# Minibinder variants against bifunctional adenosylcobalamin biosynthesis protein

The target is bifunctional adenosylcobalamin biosynthesis protein, possibly a single domain of it.

Target sequence: MQNADISHQGSPDRLTVVTGGARSGKSRFAEGLVRAMARPKVYIATAEGRDDEMRARIAAHRADRAAGGWQTIEAPLDLAGALSDVAPGSAVLLDCATLWLTNILLAGRDLSAETGHLLDALKQSPAEVVIVTNEVGWSIVPENALARQFRDEQGRLNQRLAAQAGRVAVVVAGLPLWLKDPETGTGTGTA

Starting binder design: MDDDDDDDEDLASASFAELLEMLRDLKEKLRETDDDDPEARSRFRAMWFAIAMAFAAKRRADRGDASEDDEEAAEEIVVLLLRMFYVLFF

A model of the two together, with the target as the first chain:
Amino acid sequence: MQNADISHQGSPDRLTVVTGGARSGKSRFAEGLVRAMARPKVYIATAEGRDDEMRARIAAHRADRAAGGWQTIEAPLDLAGALSDVAPGSAVLLDCATLWLTNILLAGRDLSAETGHLLDALKQSPAEVVIVTNEVGWSIVPENALARQFRDEQGRLNQRLAAQAGRVAVVVAGLPLWLKDPETGTGTGTA
Amino acid sequence: MDDDDDDDEDLASASFAELLEMLRDLKEKLRETDDDDPEARSRFRAMWFAIAMAFAAKRRADRGDASEDDEEAAEEIVVLLLRMFYVLFF
């Protein structure tokens, strides 16, 4: 039998989604997942410096990450390009997809098309990727049609990411709950 | 009649200047509100998203025909939306 051993099956397991509400601890948890992989660490930053205050905050966070051994790629719009630029064997923290979707919206780009490009790039990436999303729709009272539309688009992105990911965690009050985890079989059944 | 329906119509037909005014008003209300009022923050988040969606729809509709004044207003709207996004969601 010439079947490859389990070590050649990294493709379906390479994507982890970490989600949660504001101040849930999701970014700290996602960072810990990447550190535990013991690979070169790459941070894909989606924030864009549009004024001096934003630029100063971005620079401070970048300096802190560099001190922690992270390489930073800034990609407020072009996540697919950023993913293709990551060296094979790297572990990636992408923080966050919610801000990215907001950047795409404000640039007047097609949310559905750009989401498709991101999902394709994640599928083809050889890197171990941890992507952070917010559950912003949980905190929105749908007072009008436009707010409901964005809630629905963010929810669709989260569902598509979770379907493609090998692992999914939600973080509540600093505590992770694995919604999809092949180690325990959680969320992988087709009941 | 339901006032919520009137708000939707106002946003869908708003000019860039009107959206900017609404966003400045929202920013001021946010600054005046207690940081620990979760119901108010939920309403501010919802209005933020509504304005952002209305802005995006109008920008797509006006693509290629925007005046210089419209482009200046649009840039200010983007800056305010992003600054408020950090306050409301991070």
């Amino acid at each position: 039998m010439q079947n490859a051993d389990i070590s050649h099956q990294g493709s379906p397991d390479r994507l982890t989604v970490v989600t949660g509400g504001a101040r849930s601890g999701k970014s700290r948890f996602a960072e810990g997942l990447v550190r535990a992989m013991a690979r070169p660490k790459v941070y894909i930053a989606t924030a864009e410096g549009r004024d001096d205050e934003m630029r100063a905050r971005i620079a401070a966070h970048r300096a802190d990450r560099a001190a922690g051994g992270w390489q930073t790629i800034e990609a407020p719009l072009d996540l697919a390009g950023a993913l293709s630029d990551v060296a094979p064997g790297s572990a990636v923290l992408l923080d966050c997809a919610t801000l990215w979707l907001t950047n795409i919206l404000l640039a007047g780009r097609d949310l559905s098309a750009e989401t498709g490009h991101l999902l394709d790039a994640l599928k083809q990436s050889p890197a171990e990727v941890v992507i952070v999303t917010n559950e912003v729709g949980w905190s929105i009272v749908p007072e009008n049609a436009l707010a409901r539309q964005f809630r629905d688009e963010q929810g669709r992105l989260n569902q598509r990411l979770a379907a493609q990911a090998g692992r999914v965690a939600v973080v509540v009050a600093g505590l992770p709950l694995w919604l999809k985890d092949p180690e325990t079989g959680t969320g992988t059944g087709t009941a | 009649m339901d006032d919520d329906d009137d708000d939707d119509e106002d946003l869908a037909s708003a000019s860039f200047a009107e959206l900017l005014e609404m966003l400045r008003d929202l920013k001021e209300k946010l600054r005046e509100t207690d940081d620990d009022d979760p119901e108010a923050r939920s309403r501010f988040r919802a209005m933020w998203f509504a304005i952002a969606m209305a802005f995006a729809a109008k920008r797509r509709a006006d693509r290629g025909d925007a005046s210089e004044d419209d482009e200046e207003a649009a840039e200010e709207i983007v800056v305010l939306l992003l600054r408020m996004f950090y306050v409301l969601f991070f």

Every structure and every binding outcome on this page comes from a structure prediction model; none has been measured in an assay.

## Helix 3: positions 49 and 60

The first variant carries p.Phe49Glu, in the middle of binder helix 3. Our model estimated that this mutation greatly diminished binding, so the starting design stays the running best. In that design, Phe49 sits against target residues Val136, Ile140, Ala147 and Phe150. With Glu49 the model no longer settles on a reliable placement of the binder, so there are no new contacts to read. A likely reason is that a negative charge is poorly suited to a patch this hydrophobic.

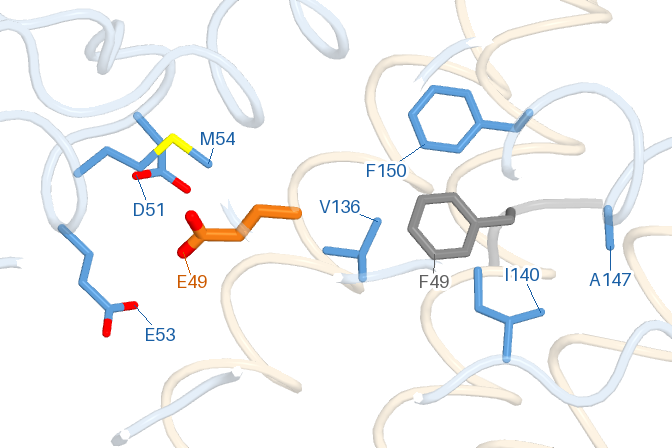
Close-up of p.Phe49Glu laid onto the earlier design's pose, with the old side chain in gray, the new one in orange and target residues Asp51, Glu53, Met54, Val136, Ile140, Ala147 and Phe150 in blue. The close-ups each come from a single predicted structure, whose polar contacts are dashed; a bond that most other predictions lack is treated as absent in the text.

The next variant is p.Arg60Ile, near the end of helix 3. With this mutation in the binder, it is likely a poorer binder than the running best, and the starting design is kept. Arg60 rests on the target's Gly108, while Ile60 has no lasting contact with the target. Changes also appear further away: binder Asp8 loses its contacts with target Asn144 and Ala145, and Ser42 loses its hydrogen bond to the backbone of Ser139. Isoleucine is shorter than arginine and uncharged, which may be why it cannot replace it at this edge of the interface.

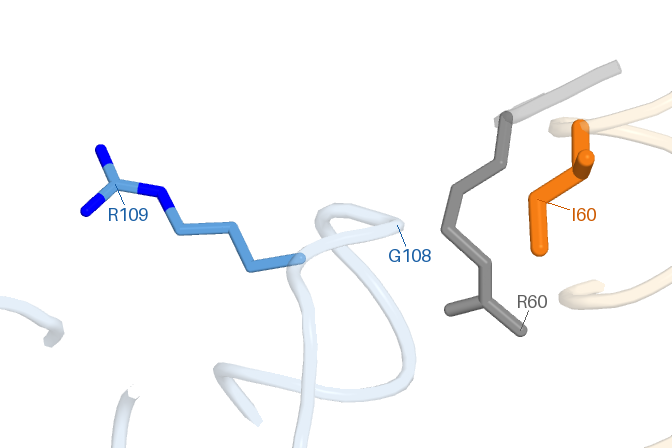
Close-up of p.Arg60Ile with target residues Gly108 and Arg109.

## Helix 3: position 52 and its surroundings

p.Ala52Leu changes a small side chain on helix 3 that lies close to target residues Leu105 and Leu106 but makes little of them. The mutation is predicted to strengthen binding to the target, and this variant becomes the running best. Leu52 now packs against Thr102, Leu105, Leu106 and Phe150. Some helix 4 and tail contacts are lost, including that of binder Tyr86 with target Leu99, yet the prediction still improves. The larger hydrophobic side chain probably fills space that alanine left open.

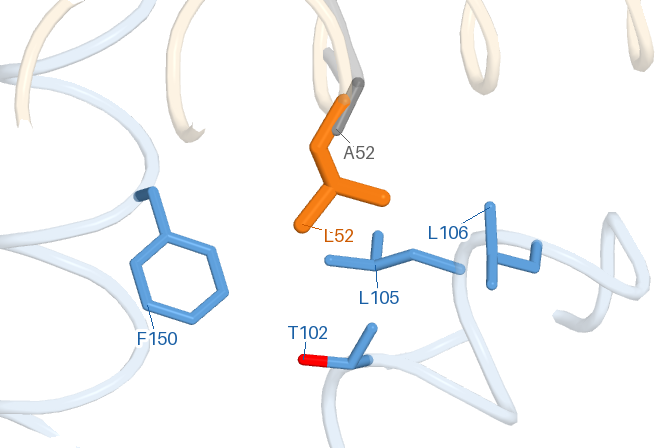
Close-up of p.Ala52Leu with target residues Thr102, Leu105, Leu106 and Phe150.

p.Phe49Glu is then made again, this time with Leu52 present. The variant is predicted to show much weaker binding than the running best, which is unchanged. Before the mutation, Phe49 packs on target Val136, Ala147 and Phe150; afterwards the model again finds no dependable pose. The added leucine does not compensate for a charged side chain at position 49, which fits the idea that this patch calls for a hydrophobic group.

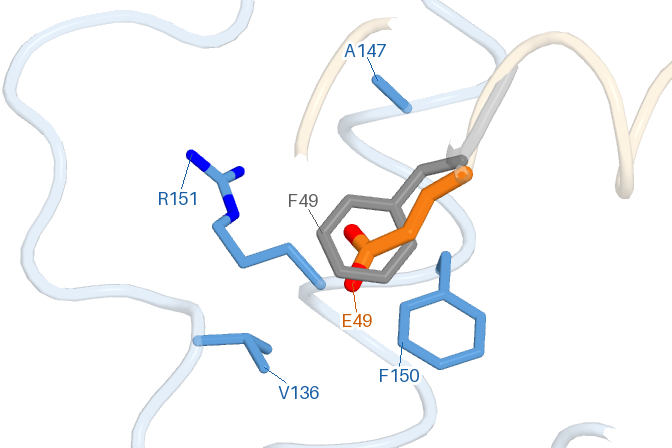
Close-up of p.Phe49Glu laid onto the earlier design's pose, with target residues Val136, Ala147, Phe150 and Arg151.

p.Leu52Phe tests an aromatic side chain at the position just filled by leucine. If this mutation is made, the binder is expected to bind the target much worse, so Leu52 stays. Phe52 touches the same target residues as Leu52: Thr102, Leu105, Leu106 and Phe150. The differences are in its neighbours, as binder Trp48 loses Thr102 and Met53 loses Leu105. The bulkier ring may crowd these side chains, though the contacts alone hardly account for so large a drop.

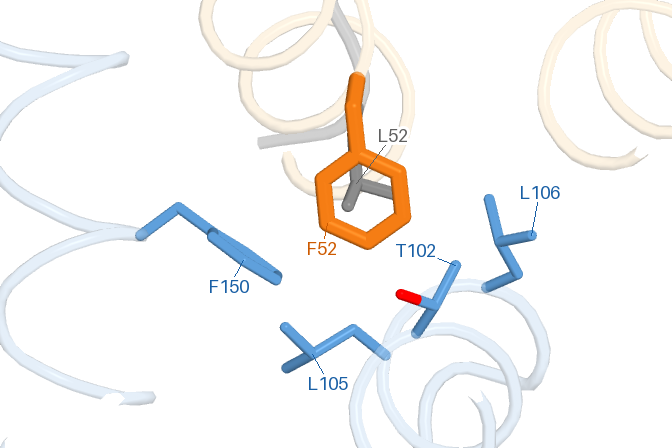
Close-up of p.Leu52Phe with target residues Thr102, Leu105, Leu106 and Phe150.

## Helix 4 and the end of helix 3

p.Leu88Met lies near the end of helix 4, at the margin of the interface. In silico, it should not noticeably alter affinity for the target, and the running best is retained. Leu88 only just reaches target Ala22, and so does Met88. Elsewhere, the Arg60 side chain gains a hydrogen bond to the backbone of target Arg109, while Val79 loses its packing on Met54. Swapping one hydrophobic side chain for another probably matters little where there is so little contact.

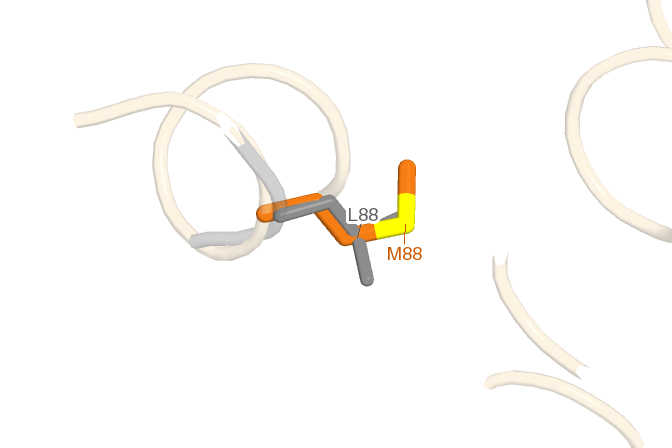
Close-up of p.Leu88Met, with no target residue close enough to be drawn.

The next variant combines p.Phe49Tyr + p.Arg59Asp + p.Arg60Trp + p.Leu82Met, three positions on helix 3 and one on helix 4. Our model estimated that the combination greatly diminished binding, and it is not carried forward. Tyr49 keeps the contacts of Phe49 with target Val136, Ala147 and Phe150. Arg59, which had a slight contact with Leu106, becomes an aspartate with no stable contact. Position 60 has no steady partner before or after. Met82 gives up Met54 and Leu106 and packs on Leu99 instead. The mutations were not separated, so the loss cannot be assigned to any one of them.

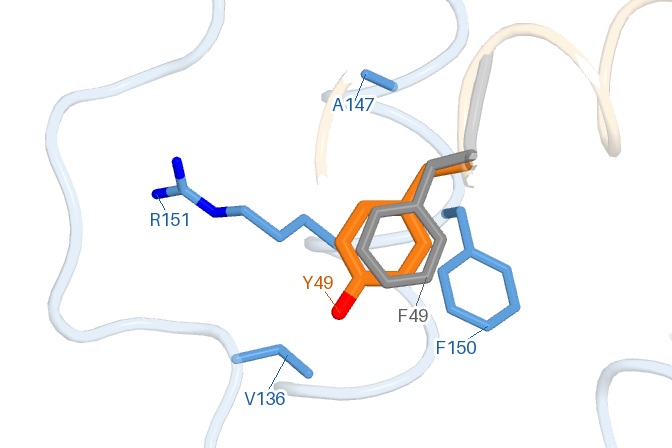
Close-up of p.Phe49Tyr from the combined variant, with target residues Val136, Ala147, Phe150 and Arg151.

## Helix 3: the side facing Leu105 and Leu106

p.Phe55Leu trims an aromatic side chain on helix 3 that packs on target Leu106. With this mutation the binder is likely a much poorer one than the running best, so Phe55 is kept. The model offers no trustworthy pose for the Leu55 variant, and the new contacts are therefore unknown. Leucine is still hydrophobic, so polarity is not the issue; the loss of size and of the aromatic ring is the more likely cause.

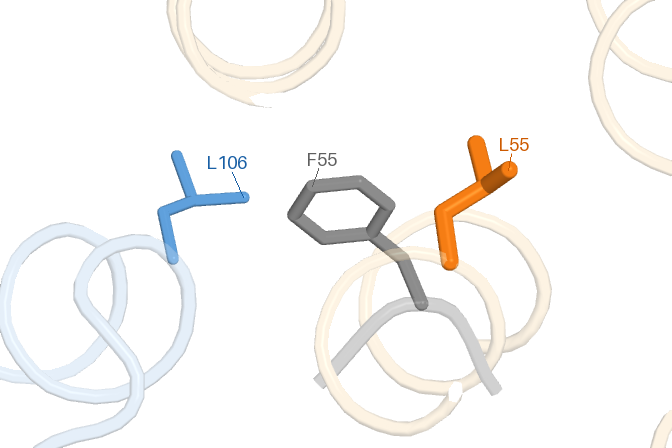
Close-up of p.Phe55Leu laid onto the earlier design's pose, with target residue Leu106.

Another combination follows: p.Trp48His + p.Ala50Glu + p.Ala56Met + p.Arg63Ser, with the first three on helix 3 and the last in the loop after it. Together, these mutations are predicted to weaken binding to the target greatly, and the running best stands. His48 loses Trp48's packing on target Thr102, and Glu50 loses Ala50's contact with Asn144. Met56 reaches more of the target than Ala56 did, touching Leu105, Leu106 and Leu146. Position 63 has no firm contact either way. The binder also shifts in its pose, and Leu52 lets go of Thr102 and Phe150. Which mutation drives the drop remains open.

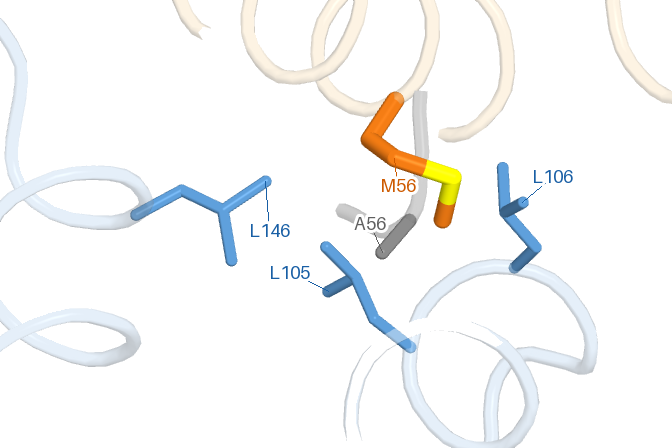
Close-up of p.Ala56Met from the combined variant, with target residues Leu105, Leu106 and Leu146.

## The C-terminal tail and position 54

p.Phe89Gln sits in the tail after helix 4, where Phe89 only grazes target Ala22 and Arg23. The variant is predicted to show stronger binding than the running best, and it takes that place. Gln89 packs on Arg23 and forms a hydrogen bond with it. On helix 3, binder Arg45 and Ala46 also come to rest on target Ile140. A polar side chain is plausibly a better partner than phenylalanine for a charged arginine.

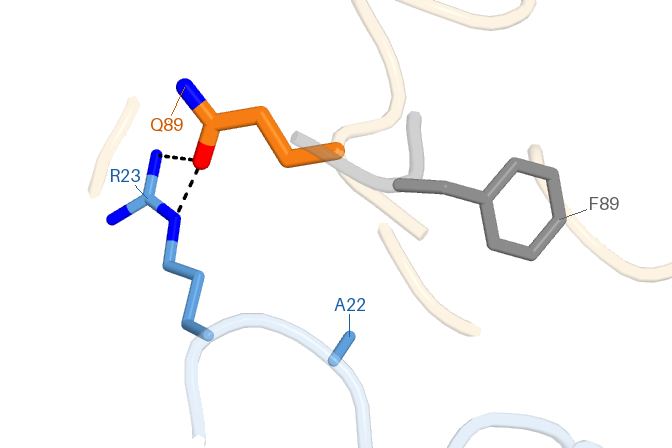
Close-up of p.Phe89Gln with target residues Ala22 and Arg23.

p.Ala54Leu enlarges a small helix 3 side chain that lies near target Leu146. If this mutation is made, the binder is predicted to bind the target worse, so Ala54 remains. Leu54 does gain packing on Leu146, but Arg45 and Ala46 lose their contacts with Ile140. The extra bulk may cost more nearby than it earns, in contrast to the leucine at position 52.

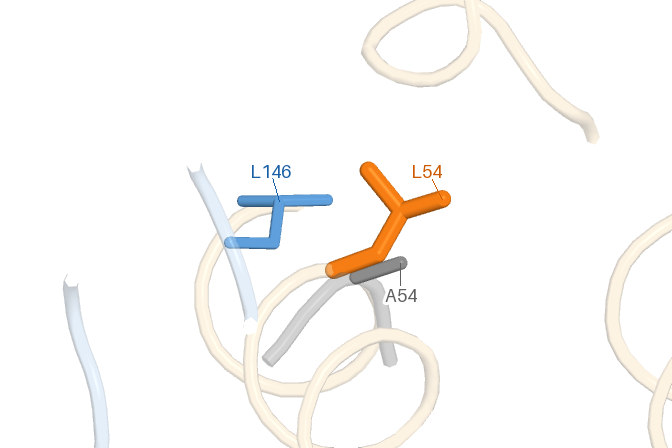
Close-up of p.Ala54Leu with target residue Leu146.

## Helix 4 salt bridges and helix 1

p.Arg83Lys exchanges one positive side chain for another on helix 4. In silico, the mutation should leave affinity for the target about the same, and the running best does not change. Lys83 keeps the salt bridges to target Asp51 and Glu53 as well as the packing on Met54. Only Val79 loses a contact, also with Met54. The positive charge seems to be what this acidic spot requires, and either residue supplies it.

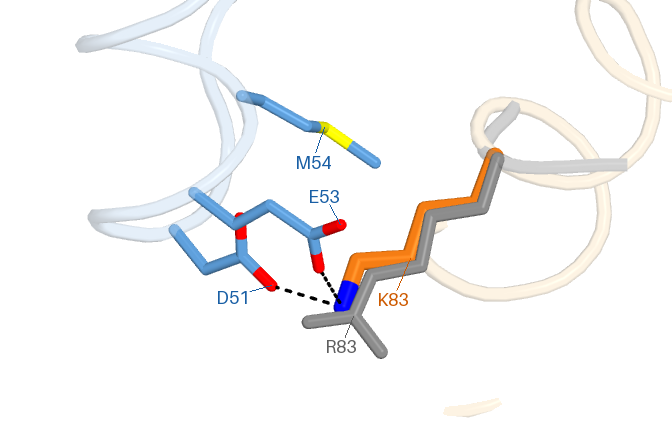
Close-up of p.Arg83Lys with target residues Asp51, Glu53 and Met54.

p.Asp8Ser + p.Phe49Gln + p.Ala54Lys + p.Phe55Asp changes one residue on helix 1 and three on helix 3. Our model estimated that the set greatly diminished binding, and it is dropped. Before the change, Asp8 contacts target Asn144 and Ala145, Phe49 packs on Val136, Ile140, Ala147 and Phe150, and Phe55 packs on Leu106. Afterwards no pose can be relied on. Placing polar or charged groups at two hydrophobic contact positions is a plausible cause, but the individual contributions are not resolved.

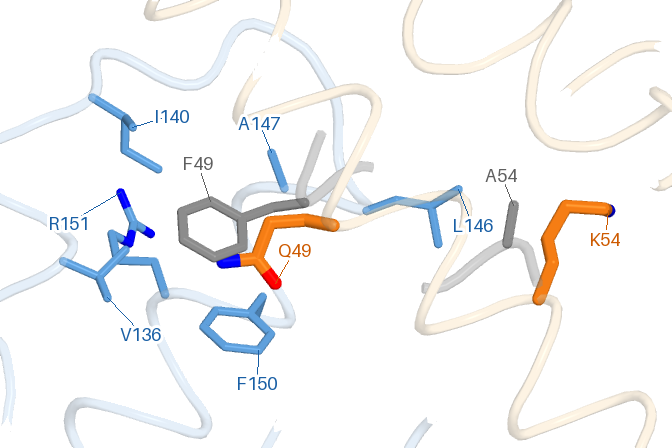
Close-up of p.Phe49Gln and p.Ala54Lys laid onto the earlier design's pose, with target residues Val136, Ile140, Leu146, Ala147, Phe150 and Arg151.

p.Asp8Ala takes the helix 1 position on its own. The resulting binder is likely on par with the running best, which is kept. Asp8 packs on target Asn144 and Ala145 and its side chain hydrogen-bonds to the backbone of Ala145. Ala8 loses that bond but packs on Ala145 and Leu146. Ser42 also loses its hydrogen bond to the backbone of Ser139, while binder Arg41 no longer sits close to the like-charged Arg23 of the target. These gains and losses may roughly cancel.

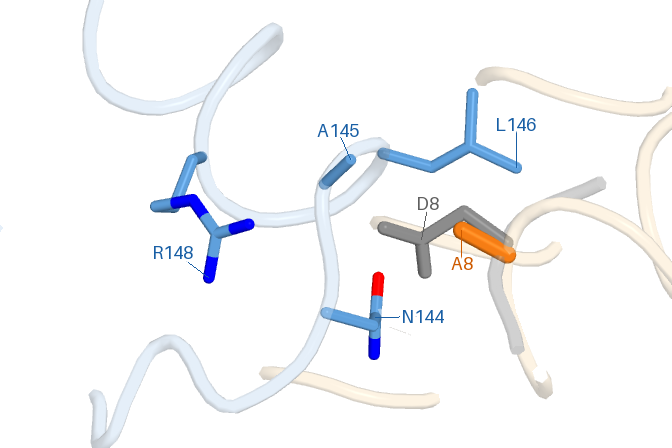
Close-up of p.Asp8Ala with target residues Asn144, Ala145, Leu146 and Arg148.

p.Asp8Ala + p.Ala46Asn + p.Leu81Met + p.Arg83Lys joins two mutations already seen singly to two new ones, on helix 3 and helix 4. The combination is predicted to strengthen binding to the target and becomes the running best. Ala8 packs on Asn144, Ala145 and Leu146, and Lys83 keeps its salt bridges to Asp51 and Glu53. Met81 packs on Leu106, which Leu81 only brushed, whereas Asn46 gives up Ala46's packing on Ile140. Ser42 loses hydrogen bonds to the target backbone as well. Since p.Asp8Ala and p.Arg83Lys each looked neutral alone, the gain may involve Asn46, Met81 or the combination; nothing here tells these apart.

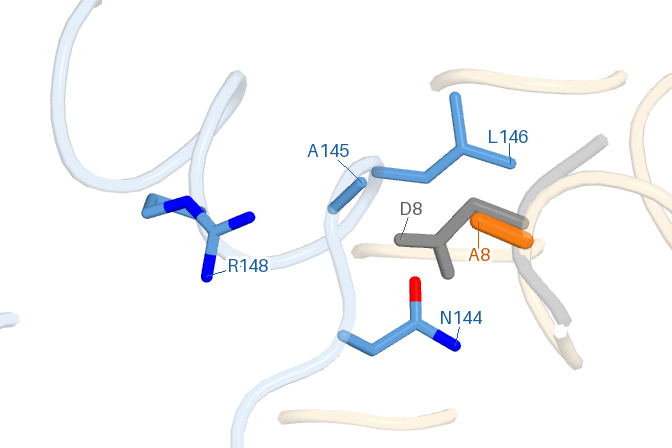
Close-up of p.Asp8Ala from the combined variant, with target residues Asn144, Ala145, Leu146 and Arg148.

## Helix 3: position 49 in the updated binder

p.Phe49Glu returns in this updated binder. The variant is expected to show far weaker binding than the running best, which holds. Phe49 packs on target Val136, Ala147 and Phe150, and with Glu49 a credible pose is once more missing. The changes made elsewhere do not appear to make the site tolerant of a negative charge.

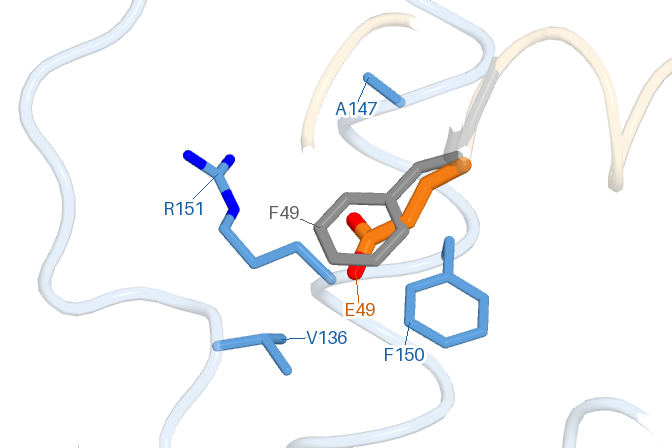
Close-up of p.Phe49Glu laid onto the earlier design's pose, with target residues Val136, Ala147, Phe150 and Arg151.

p.Phe49His puts a smaller, more polar ring at the same position. If this mutation is made, the binder is expected to bind the target much worse, and Phe49 is retained. The same hydrophobic contacts are at stake, and again the model gives no pose worth interpreting. Histidine is aromatic too, so a ring alone does not appear to be enough; its polarity is the likelier problem.

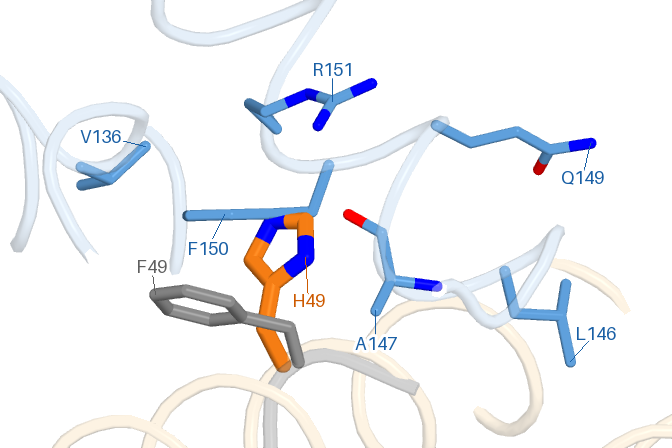
Close-up of p.Phe49His laid onto the earlier design's pose, with target residues Val136, Leu146, Ala147, Gln149, Phe150 and Arg151.

## The final complex

The overall best is the variant with p.Asp8Ala + p.Ala46Asn + p.Leu81Met + p.Arg83Lys, built on the earlier p.Ala52Leu and p.Phe89Gln. It is predicted to bind far better than the starting design.

Final binder design: MDDDDDDAEDLASASFAELLEMLRDLKEKLRETDDDDPEARSRFRNMWFAILMAFAAKRRADRGDASEDDEEAAEEIVVLMLKMFYVLQF

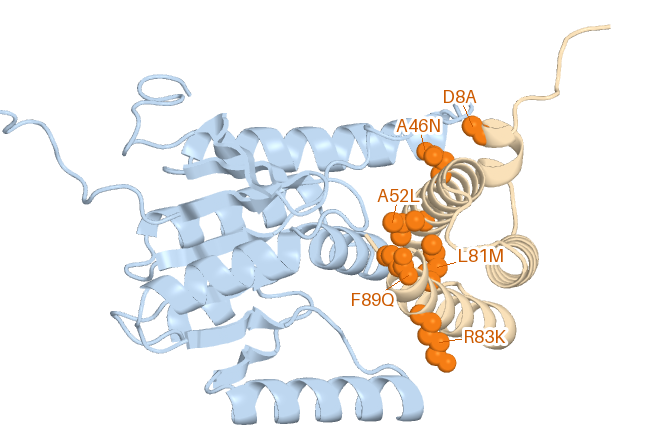
The whole final complex, with the target in pale blue, the binder in pale orange and the side chains that differ from the start as orange spheres.

## What this target wants from a binder

The predictions favor a hydrophobic helix 3 set against the target's Leu105, Leu106, Val136, Ala147 and Phe150. Position 49 is the most demanding: phenylalanine is favored, and glutamate and histidine are each predicted to be far worse on their own. Tyrosine and glutamine appear only in losing combinations, so their own effects are uncertain. Position 55 also favors phenylalanine, since even leucine is predicted to be much worse. Position 52 wants a mid-sized hydrophobic side chain, with leucine ahead of both alanine and phenylalanine. Position 54 is better left as alanine than enlarged to leucine.

Around this core, charge and polarity have their place. Position 83 suits a positive side chain facing Asp51 and Glu53, and arginine and lysine serve about equally; nothing uncharged was tried there. At position 60, arginine is favored over isoleucine, next to Gly108 and Arg109. In the tail, glutamine at 89 suits Arg23 better than phenylalanine does. Position 8 accepts aspartate or alanine, and position 88 accepts leucine or methionine. Asparagine at 46 and methionine at 81 belong to the best design, but their separate value is untested.

The main things to avoid, as far as the predictions go, are polar or charged groups at position 49, a smaller side chain at position 55, and added bulk on helix 3 judged only by the contacts it gains.